The target is a DUF6884 domain-containing protein, and the sequence shown may be just one domain of it. Its site spans helices, strands and loops, with many acidic side chains lying among nonpolar ones.

Target: MEIGLVSCTKSKRDAAASPRDLYDESAFFRKAREYAETHHDDWYILSAKHGLLDPDGPPIDPYDDTLSGAPVARKRDWAQHVATQLQEEHILDDAERLVFHAGRDYYDELIPILTDIDATITTDTPTDGLQFGETLAWYNEQL

Starting antibody Fv: VH: EVTLKESGPALVKPTQTLTLTCTFSGFSATGPLFKVGWIRQPPGKALEWLANIWAEDIKAYNPSLKNRLTISKDTSKNQVVLTMTNMDPVDTATYYCARLGSGRRIVWGQGTMVTVSS VL: DIQMTQSPSSLSASVGDRVTITCLASEDISNRLAWYQQKPGKAPKLLIYAASVLRSGVPSRFSGSGSGTDYTLTISSLQPEDFATYYCQQNRLFPLTFGGGTKVEIK

A model of the two together, with the target as the first chain:
Amino acid sequence: MEIGLVSCTKSKRDAAASPRDLYDESAFFRKAREYAETHHDDWYILSAKHGLLDPDGPPIDPYDDTLSGAPVARKRDWAQHVATQLQEEHILDDAERLVFHAGRDYYDELIPILTDIDATITTDTPTDGLQFGETLAWYNEQL
Amino acid sequence: EVTLKESGPALVKPTQTLTLTCTFSGFSATGPLFKVGWIRQPPGKALEWLANIWAEDIKAYNPSLKNRLTISKDTSKNQVVLTMTNMDPVDTATYYCARLGSGRRIVWGQGTMVTVSS
Amino acid sequence: DIQMTQSPSSLSASVGDRVTITCLASEDISNRLAWYQQKPGKAPKLLIYAASVLRSGVPSRFSGSGSGTDYTLTISSLQPEDFATYYCQQNRLFPLTFGGGTKVEIK
Repeated sequence: MEIGLVSCTKSKRDAAASPRDLYDESAFFRKAREYAETHHDDWYILSAKHGLLDPDGPPIDPYDDTLSGAPVARKRDWAQHVATQLQEEHILDDAERLVFHAGRDYYDELIPILTDIDATITTDTPTDGLQFGETLAWYNEQL
Repeated sequence: EVTLKESGPALVKPTQTLTLTCTFSGFSATGPLFKVGWIRQPPGKALEWLANIWAEDIKAYNPSLKNRLTISKDTSKNQVVLTMTNMDPVDTATYYCARLGSGRRIVWGQGTMVTVSS
Repeated sequence: DIQMTQSPSSLSASVGDRVTITCLASEDISNRLAWYQQKPGKAPKLLIYAASVLRSGVPSRFSGSGSGTDYTLTISSLQPEDFATYYCQQNRLFPLTFGGGTKVEIK
């Protein structure tokens, strides 16, 4: 089973919304969401504040928390929290492939933890090394 | 293995309060993806959604029944409880609890028949 | 509320027939549609979710299609175990709503 993991963004609606809608002002998020909905078996949101989110979960308030530029120790603590959530929800039990629609601040500490949990899971970072404009162009070619 | 089982009275008199318990296993009551709902089906009729509860104790109710329904959970017992006030013979139905979410995650209980009559 | 109109309400068919059931939403549900099969005395069984994704263990003779407001369940070659009632359900907006059902009977 192939699972998409889409990171939150700084741009948020100014009122509470479902997780899938909260980040709708971000061009990256809109394109990543569309890609995940058309290419993956399931997808979830990686929130700097909340950890793992159901895209169709109940409304959440906008927030300023970010991993962008955060110290490694904070990113590692966050990554351990998310890995535990993925285990406890049994998402890792069914996963053969995890596809990260996110920047390195979200996956650099997380991927090694997940690999240690289950070495049979493959991970992909399709936009790794791309600048913001190149990332959007990449999604435009896929959609 | 994920399972859900409904329990409660088979017979309720009109005006009484119905309390149904959903006991589940194989998933966390505190996880970020926790979502359990109640659905009913009158004999020979269509399914009707009643209520949902999420991990953060967030709830949603069918607006046509909102003043009669209360949903809660007891995480220590792996239970979700539905209370429905002022029962009437038209509320006679099979009541189901279900784990909801992504289609791959959906699991239904076997259902429990509740008859409302004098 | 999103109303789900399912047609036909019943049909009679023979083993081997191609059967189609339609579900019309009162507004766009963006493929957030499920198909359930229910046999008498049993809980509903999920067949298809996200309009077209077949649940694991469901025979390939079942397929879902459609978009926007118009959705279809197809059984390509009806089998004896397929005689049941079928329900569509939208999960885009609360309240979650079901179609009225389609009873598939043996001819």

Binder residues carry H: or L: for the heavy or light chain, numbered sequentially along each, and residues without a prefix are the target's. All structures and effects came from comparing computed models, and none was measured. Each mutant was made from the baseline, meaning the best design so far, and judged against it.

## Mutant 1: H:R104D

In CDR-H3, H:R104 rested against M1 and D42 and formed salt bridges with D42 and D94. With aspartate there, predicted affinity fell. No reliable pose emerged, but a carboxylate would probably be repelled by those acidic neighbours.

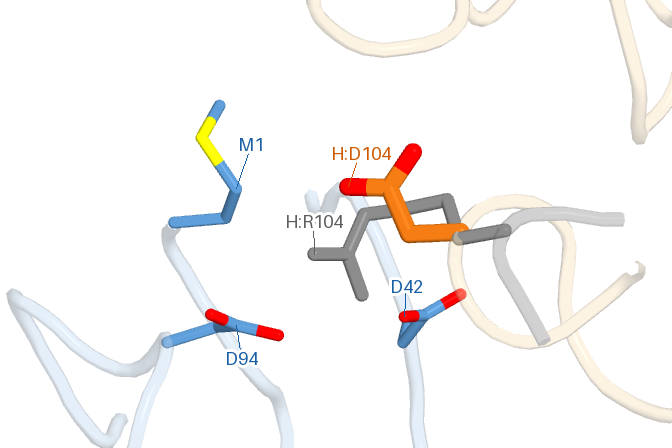
H:R104D near M1, D42 and D94, with the old side chain gray, the new one orange and target residues blue. Here and below, any dashes link polar atoms that lie close in one sampled model; the description keeps to bonds found in a majority of the models.

## Mutant 2: H:R104S

The same arginine, with its bridges to D42 and D94, was changed to serine. The predicted effect was positive, and this became the baseline. Serine kept the M1 contact and hydrogen-bonded to D42, suggesting that a small, neutral polar group suited this spot better than either charge.

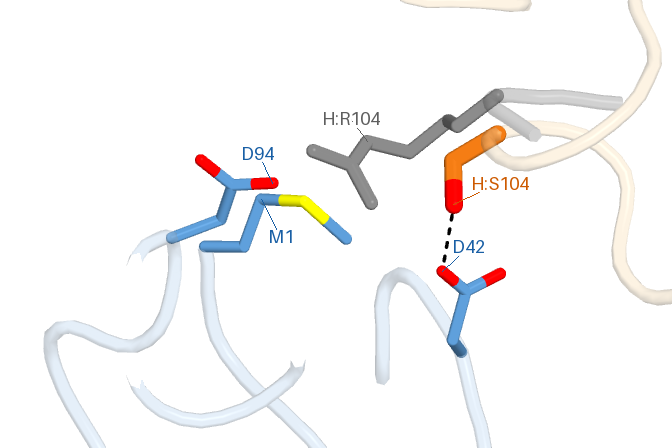
H:R104S beside M1, D42 and D94.

## Mutant 3: H:W54Y and H:G101L

H:W54 in CDR-H2 lay against G57 and P58, while H:G101 in CDR-H3 only grazed D54. Changing them to tyrosine and leucine sharply reduced predicted binding. The complex could not be modelled with confidence. Leucine may have crowded the loop, but neither change was tested alone.

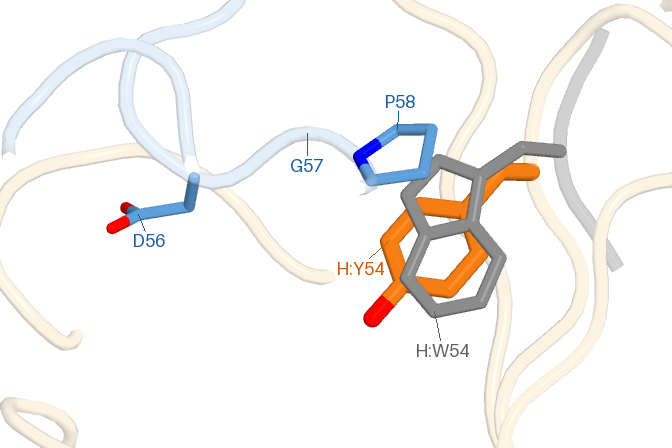
H:W54Y with D56, G57 and P58.

## Mutant 4: H:R105K

Lysine replaced H:R105 of CDR-H3, which held E89 through a salt bridge and a hydrogen bond to its backbone. This mutant was expected to be a much weaker binder, and its placement was uncertain. Since lysine kept the charge, arginine's reach and its flat, hydrogen-bonding guanidinium group probably mattered.

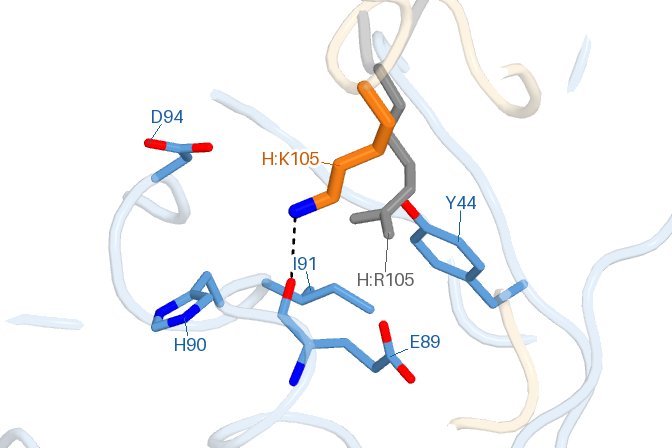
H:R105K among Y44, E89, I91 and D94.

## Mutant 5: H:P32Y and H:I58W

Aromatics replaced H:P32 in CDR-H1, which touched L52, Q85 and E89, and H:I58 in CDR-H2, which touched P58. Predicted affinity fell steeply. There was no dependable pose to inspect, though either ring could have been too bulky for its place.

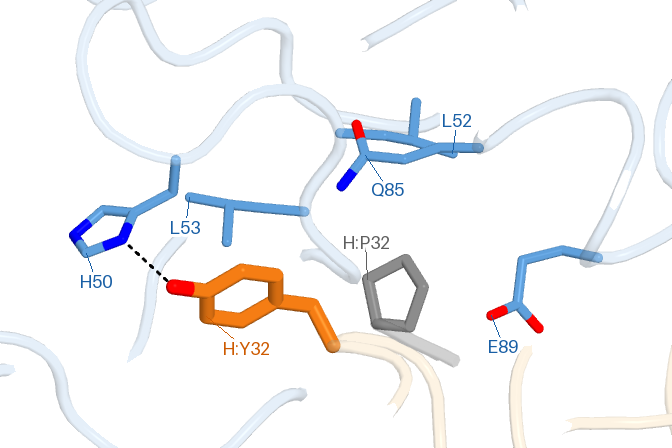
H:P32Y near L52, Q85 and E89.

## Mutant 6: H:R105T and L:R32L

Threonine replaced the arginine holding E89, and leucine replaced L:R32 in CDR-L1, which bridged to D21 and D56 while lying against the like-charged R20. The pair was expected to hurt badly, and no trustworthy pose resulted. Lost salt bridges plausibly outweighed any relief from R20, although the separate effects remained unknown.

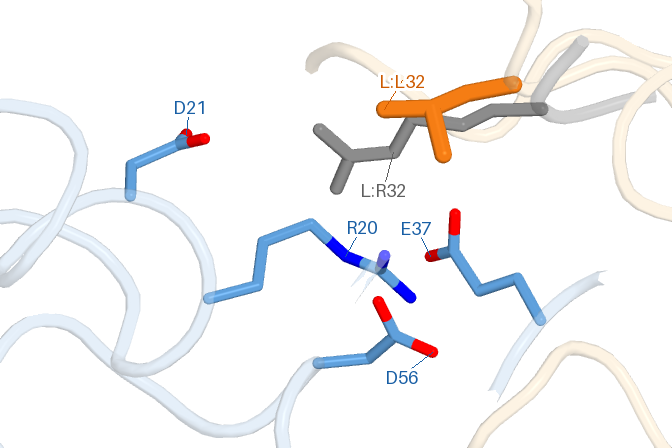
L:R32L with R20, D21 and D56.

## Mutant 7: H:G103R

H:G103 in CDR-H3 made only glancing contact with D42. Changing it to arginine improved predicted binding, and the change was carried forward. H:R103 hydrogen-bonded to the backbones of E37, H40 and D41, leaned on E37 and D41, and bonded to D42 through its own backbone. H:S102 also settled against Y44. The long side chain likely helped by reaching backbone carbonyls that glycine could not.

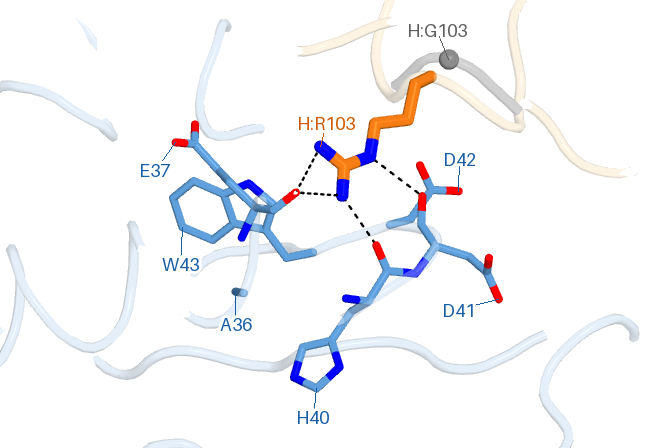
H:G103R alongside E37, H40, D41 and D42.

## Mutant 8: H:I58V

H:I58, resting on P58, was shortened to valine. Predicted binding was essentially unchanged, so the baseline kept isoleucine. Valine still reached P58, which suggested that the extra carbon added little.

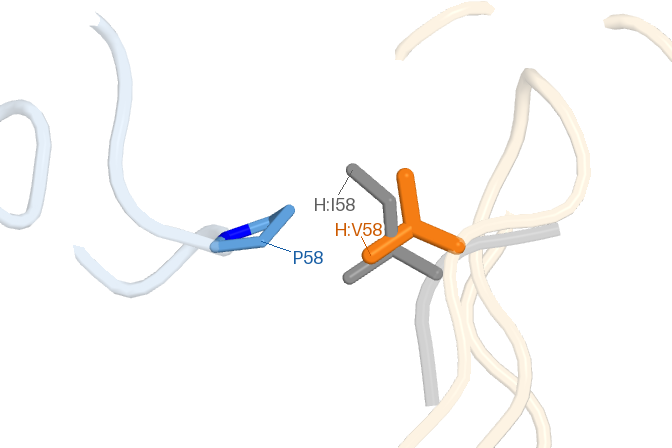
H:I58V next to P58.

## Mutant 9: H:R103Y

Tyrosine took the place of H:R103, the partner of the E37, H40 and D41 backbones. The predicted effect was negative. Only the bond from this position's own backbone to D42 survived, presumably because a rigid phenol could not reproduce arginine's spread of hydrogen-bond donors.

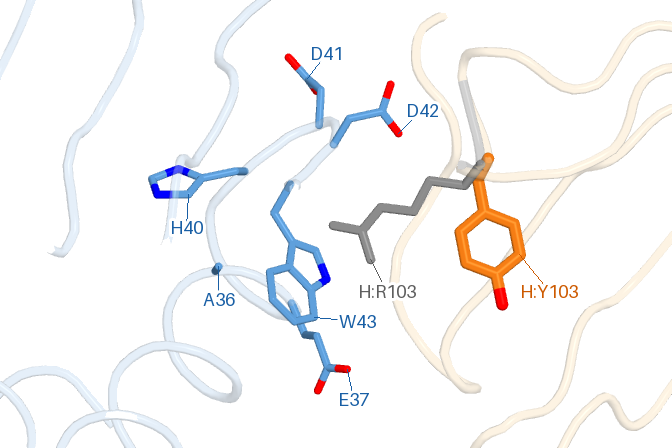
H:R103Y near E37, H40, D41 and D42.

## Mutant 10: H:P32L

H:P32, which touched Q85 and E89 in this baseline, became leucine. Predicted affinity dropped a long way. Yet leucine kept both contacts, added L52 and bonded to E89 through its own backbone. Elsewhere, H:L33 traded L52 for I91, H:W54 gained G57, and H:S102 lost its packing against D42 and its hydrogen bond to Y44. The local contacts did not explain the loss; proline's rigidity may have helped position the loops.

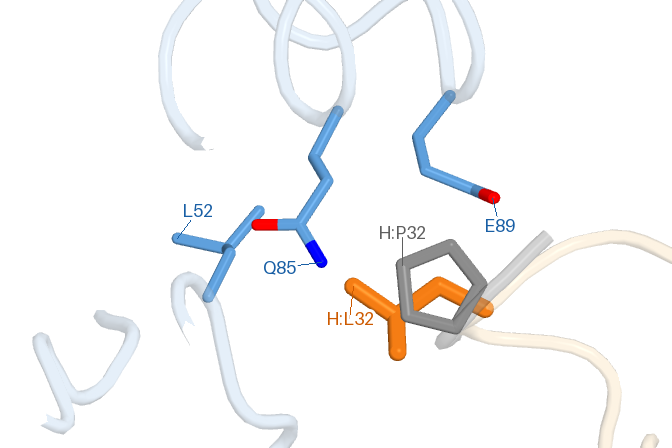
H:P32L with L52, Q85 and E89.

## Mutant 11: H:I58V and H:R105Y

Valine again replaced the isoleucine on P58, and tyrosine replaced the arginine paired with E89. The result was expected to be a far weaker binder, with no well-defined pose. Because H:I58V alone had been neutral, losing the arginine's hold on E89 was the likelier cause.

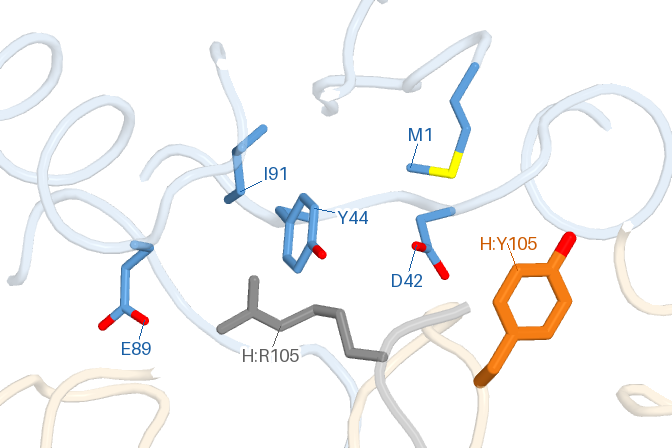
H:R105Y, laid onto the earlier design's pose, with D42, Y44, E89 and I91.

## Mutant 12: H:K35Q and L:L93N

H:K35 in CDR-H1, which just brushed D54 and D56, became glutamine. L:L93 in CDR-L3, with no consistent target contact, became asparagine. Predicted affinity rose substantially, and both changes entered the baseline.

Glutamine still only brushed those aspartates, and asparagine found no regular partner. In CDR-H3, H:S104 gained packing against D42, H:S102 lost its packing against D42 and Y44, and H:R103 lost its backbone bond to D42. These shifts did not account for the gain. An indirect effect on loop shape was possible, but neither change could be credited individually.

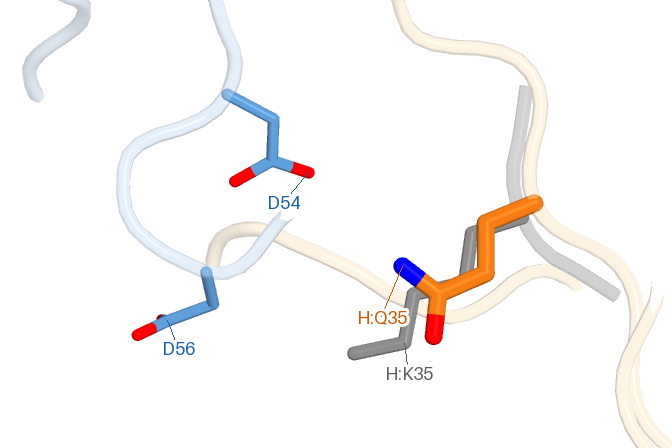
H:K35Q near D54 and D56.

## Mutant 13: H:R103G

H:R103, still bonded to the E37, H40 and D41 backbones, was returned to glycine. This was expected to hurt. Glycine scarcely reached D42, and H:S104 lost its packing and backbone bond there. H:L33 swapped L53 for I91, and the framework residue L:Y49 gained a bond to the D41 backbone, apparently too little to replace arginine's network.

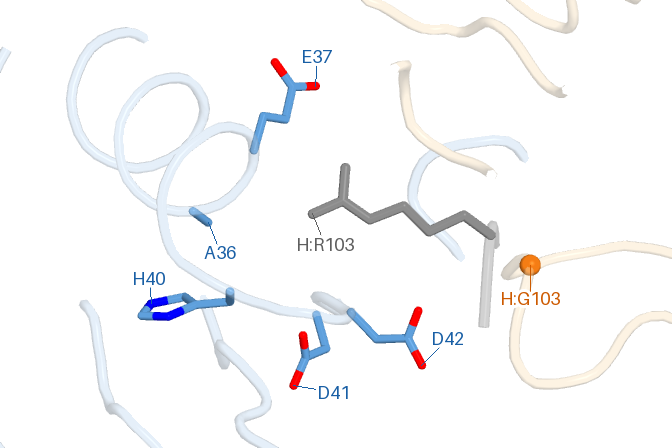
H:R103G beside E37, H40, D41 and D42.

## Mutant 14: H:S102E

Glutamate replaced H:S102 in CDR-H3, a hydrogen-bond partner of D42 and Y44. The predicted effect was strongly negative. Glutamate lay against both residues and formed a salt bridge with R20, but its charge sat close to D42, D54 and D56. Repulsion from that cluster probably overwhelmed the new bridge.

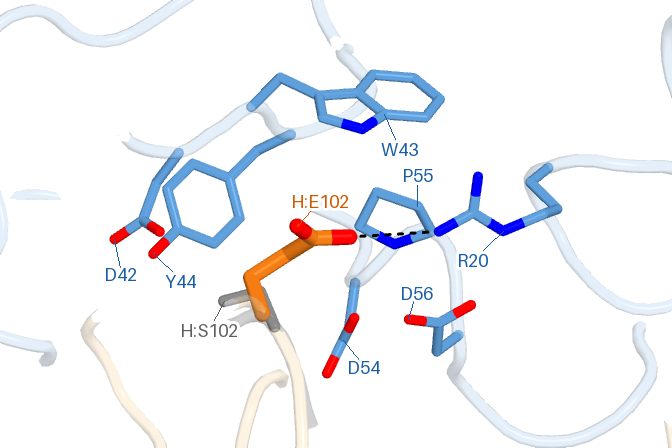
H:S102E among R20, D42, Y44, D54 and D56.

## Mutant 15: H:W54M

H:W54, lying against P58, was changed to methionine. Predicted binding stayed about the same, and tryptophan was retained. Methionine also touched P58, and H:Q35 gained a hydrogen bond to the D56 backbone. A flexible nonpolar side chain seemed able to stand in for the ring.

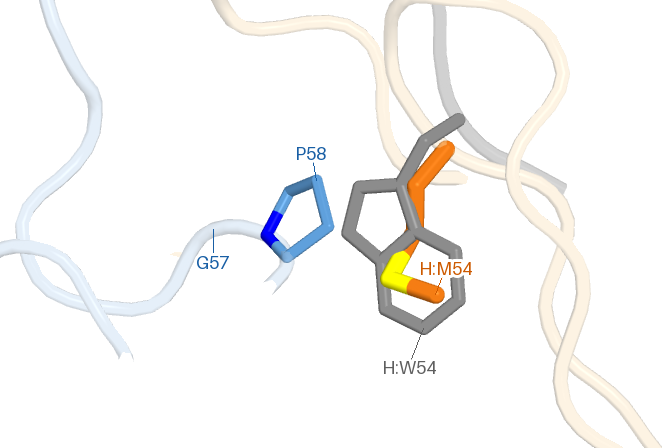
H:W54M with G57 and P58.

## The best design and what the target wants

Mutant 12 was the best overall, carrying H:K35Q, H:G103R, H:R104S and L:L93N. It was expected to be a much stronger binder than the start, and its interface was modelled with confidence.

Final sequence: VH: EVTLKESGPALVKPTQTLTLTCTFSGFSATGPLFQVGWIRQPPGKALEWLANIWAEDIKAYNPSLKNRLTISKDTSKNQVVLTMTNMDPVDTATYYCARLGSRSRIVWGQGTMVTVSS VL: DIQMTQSPSSLSASVGDRVTITCLASEDISNRLAWYQQKPGKAPKLLIYAASVLRSGVPSRFSGSGSGTDYTLTISSLQPEDFATYYCQQNRNFPLTFGGGTKVEIK

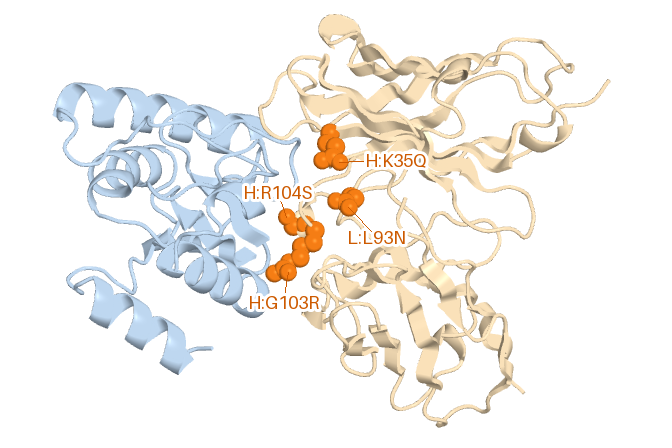
The whole final complex, with the target pale blue, the binder pale orange and side chains that differ from the start as orange spheres.

The predictions favored a CDR-H3 rich in hydrogen-bond donors: small neutral serines at H:102 and H:104 around D42, arginine at H:103 for the E37, H40 and D41 backbones, and arginine at H:105 for E89. In CDR-H1 they favored proline at H:32, beside the unvaried H:L33, which covered Y44, L52 and L53. Nonpolar side chains at H:54 and H:58 suited P58, with methionine and valine tolerated, respectively. H:Q35 and L:N93 were favored as a pair, while L:R32 and L:Y49 supplied polar contacts to D21 and D56.

The models argued against acidic side chains at H:102 or H:104, larger residues at H:32, and replacing H:R105, even with lysine. Despite the site's acidity, they appeared to reward well-placed hydrogen bonds more than positive charge alone.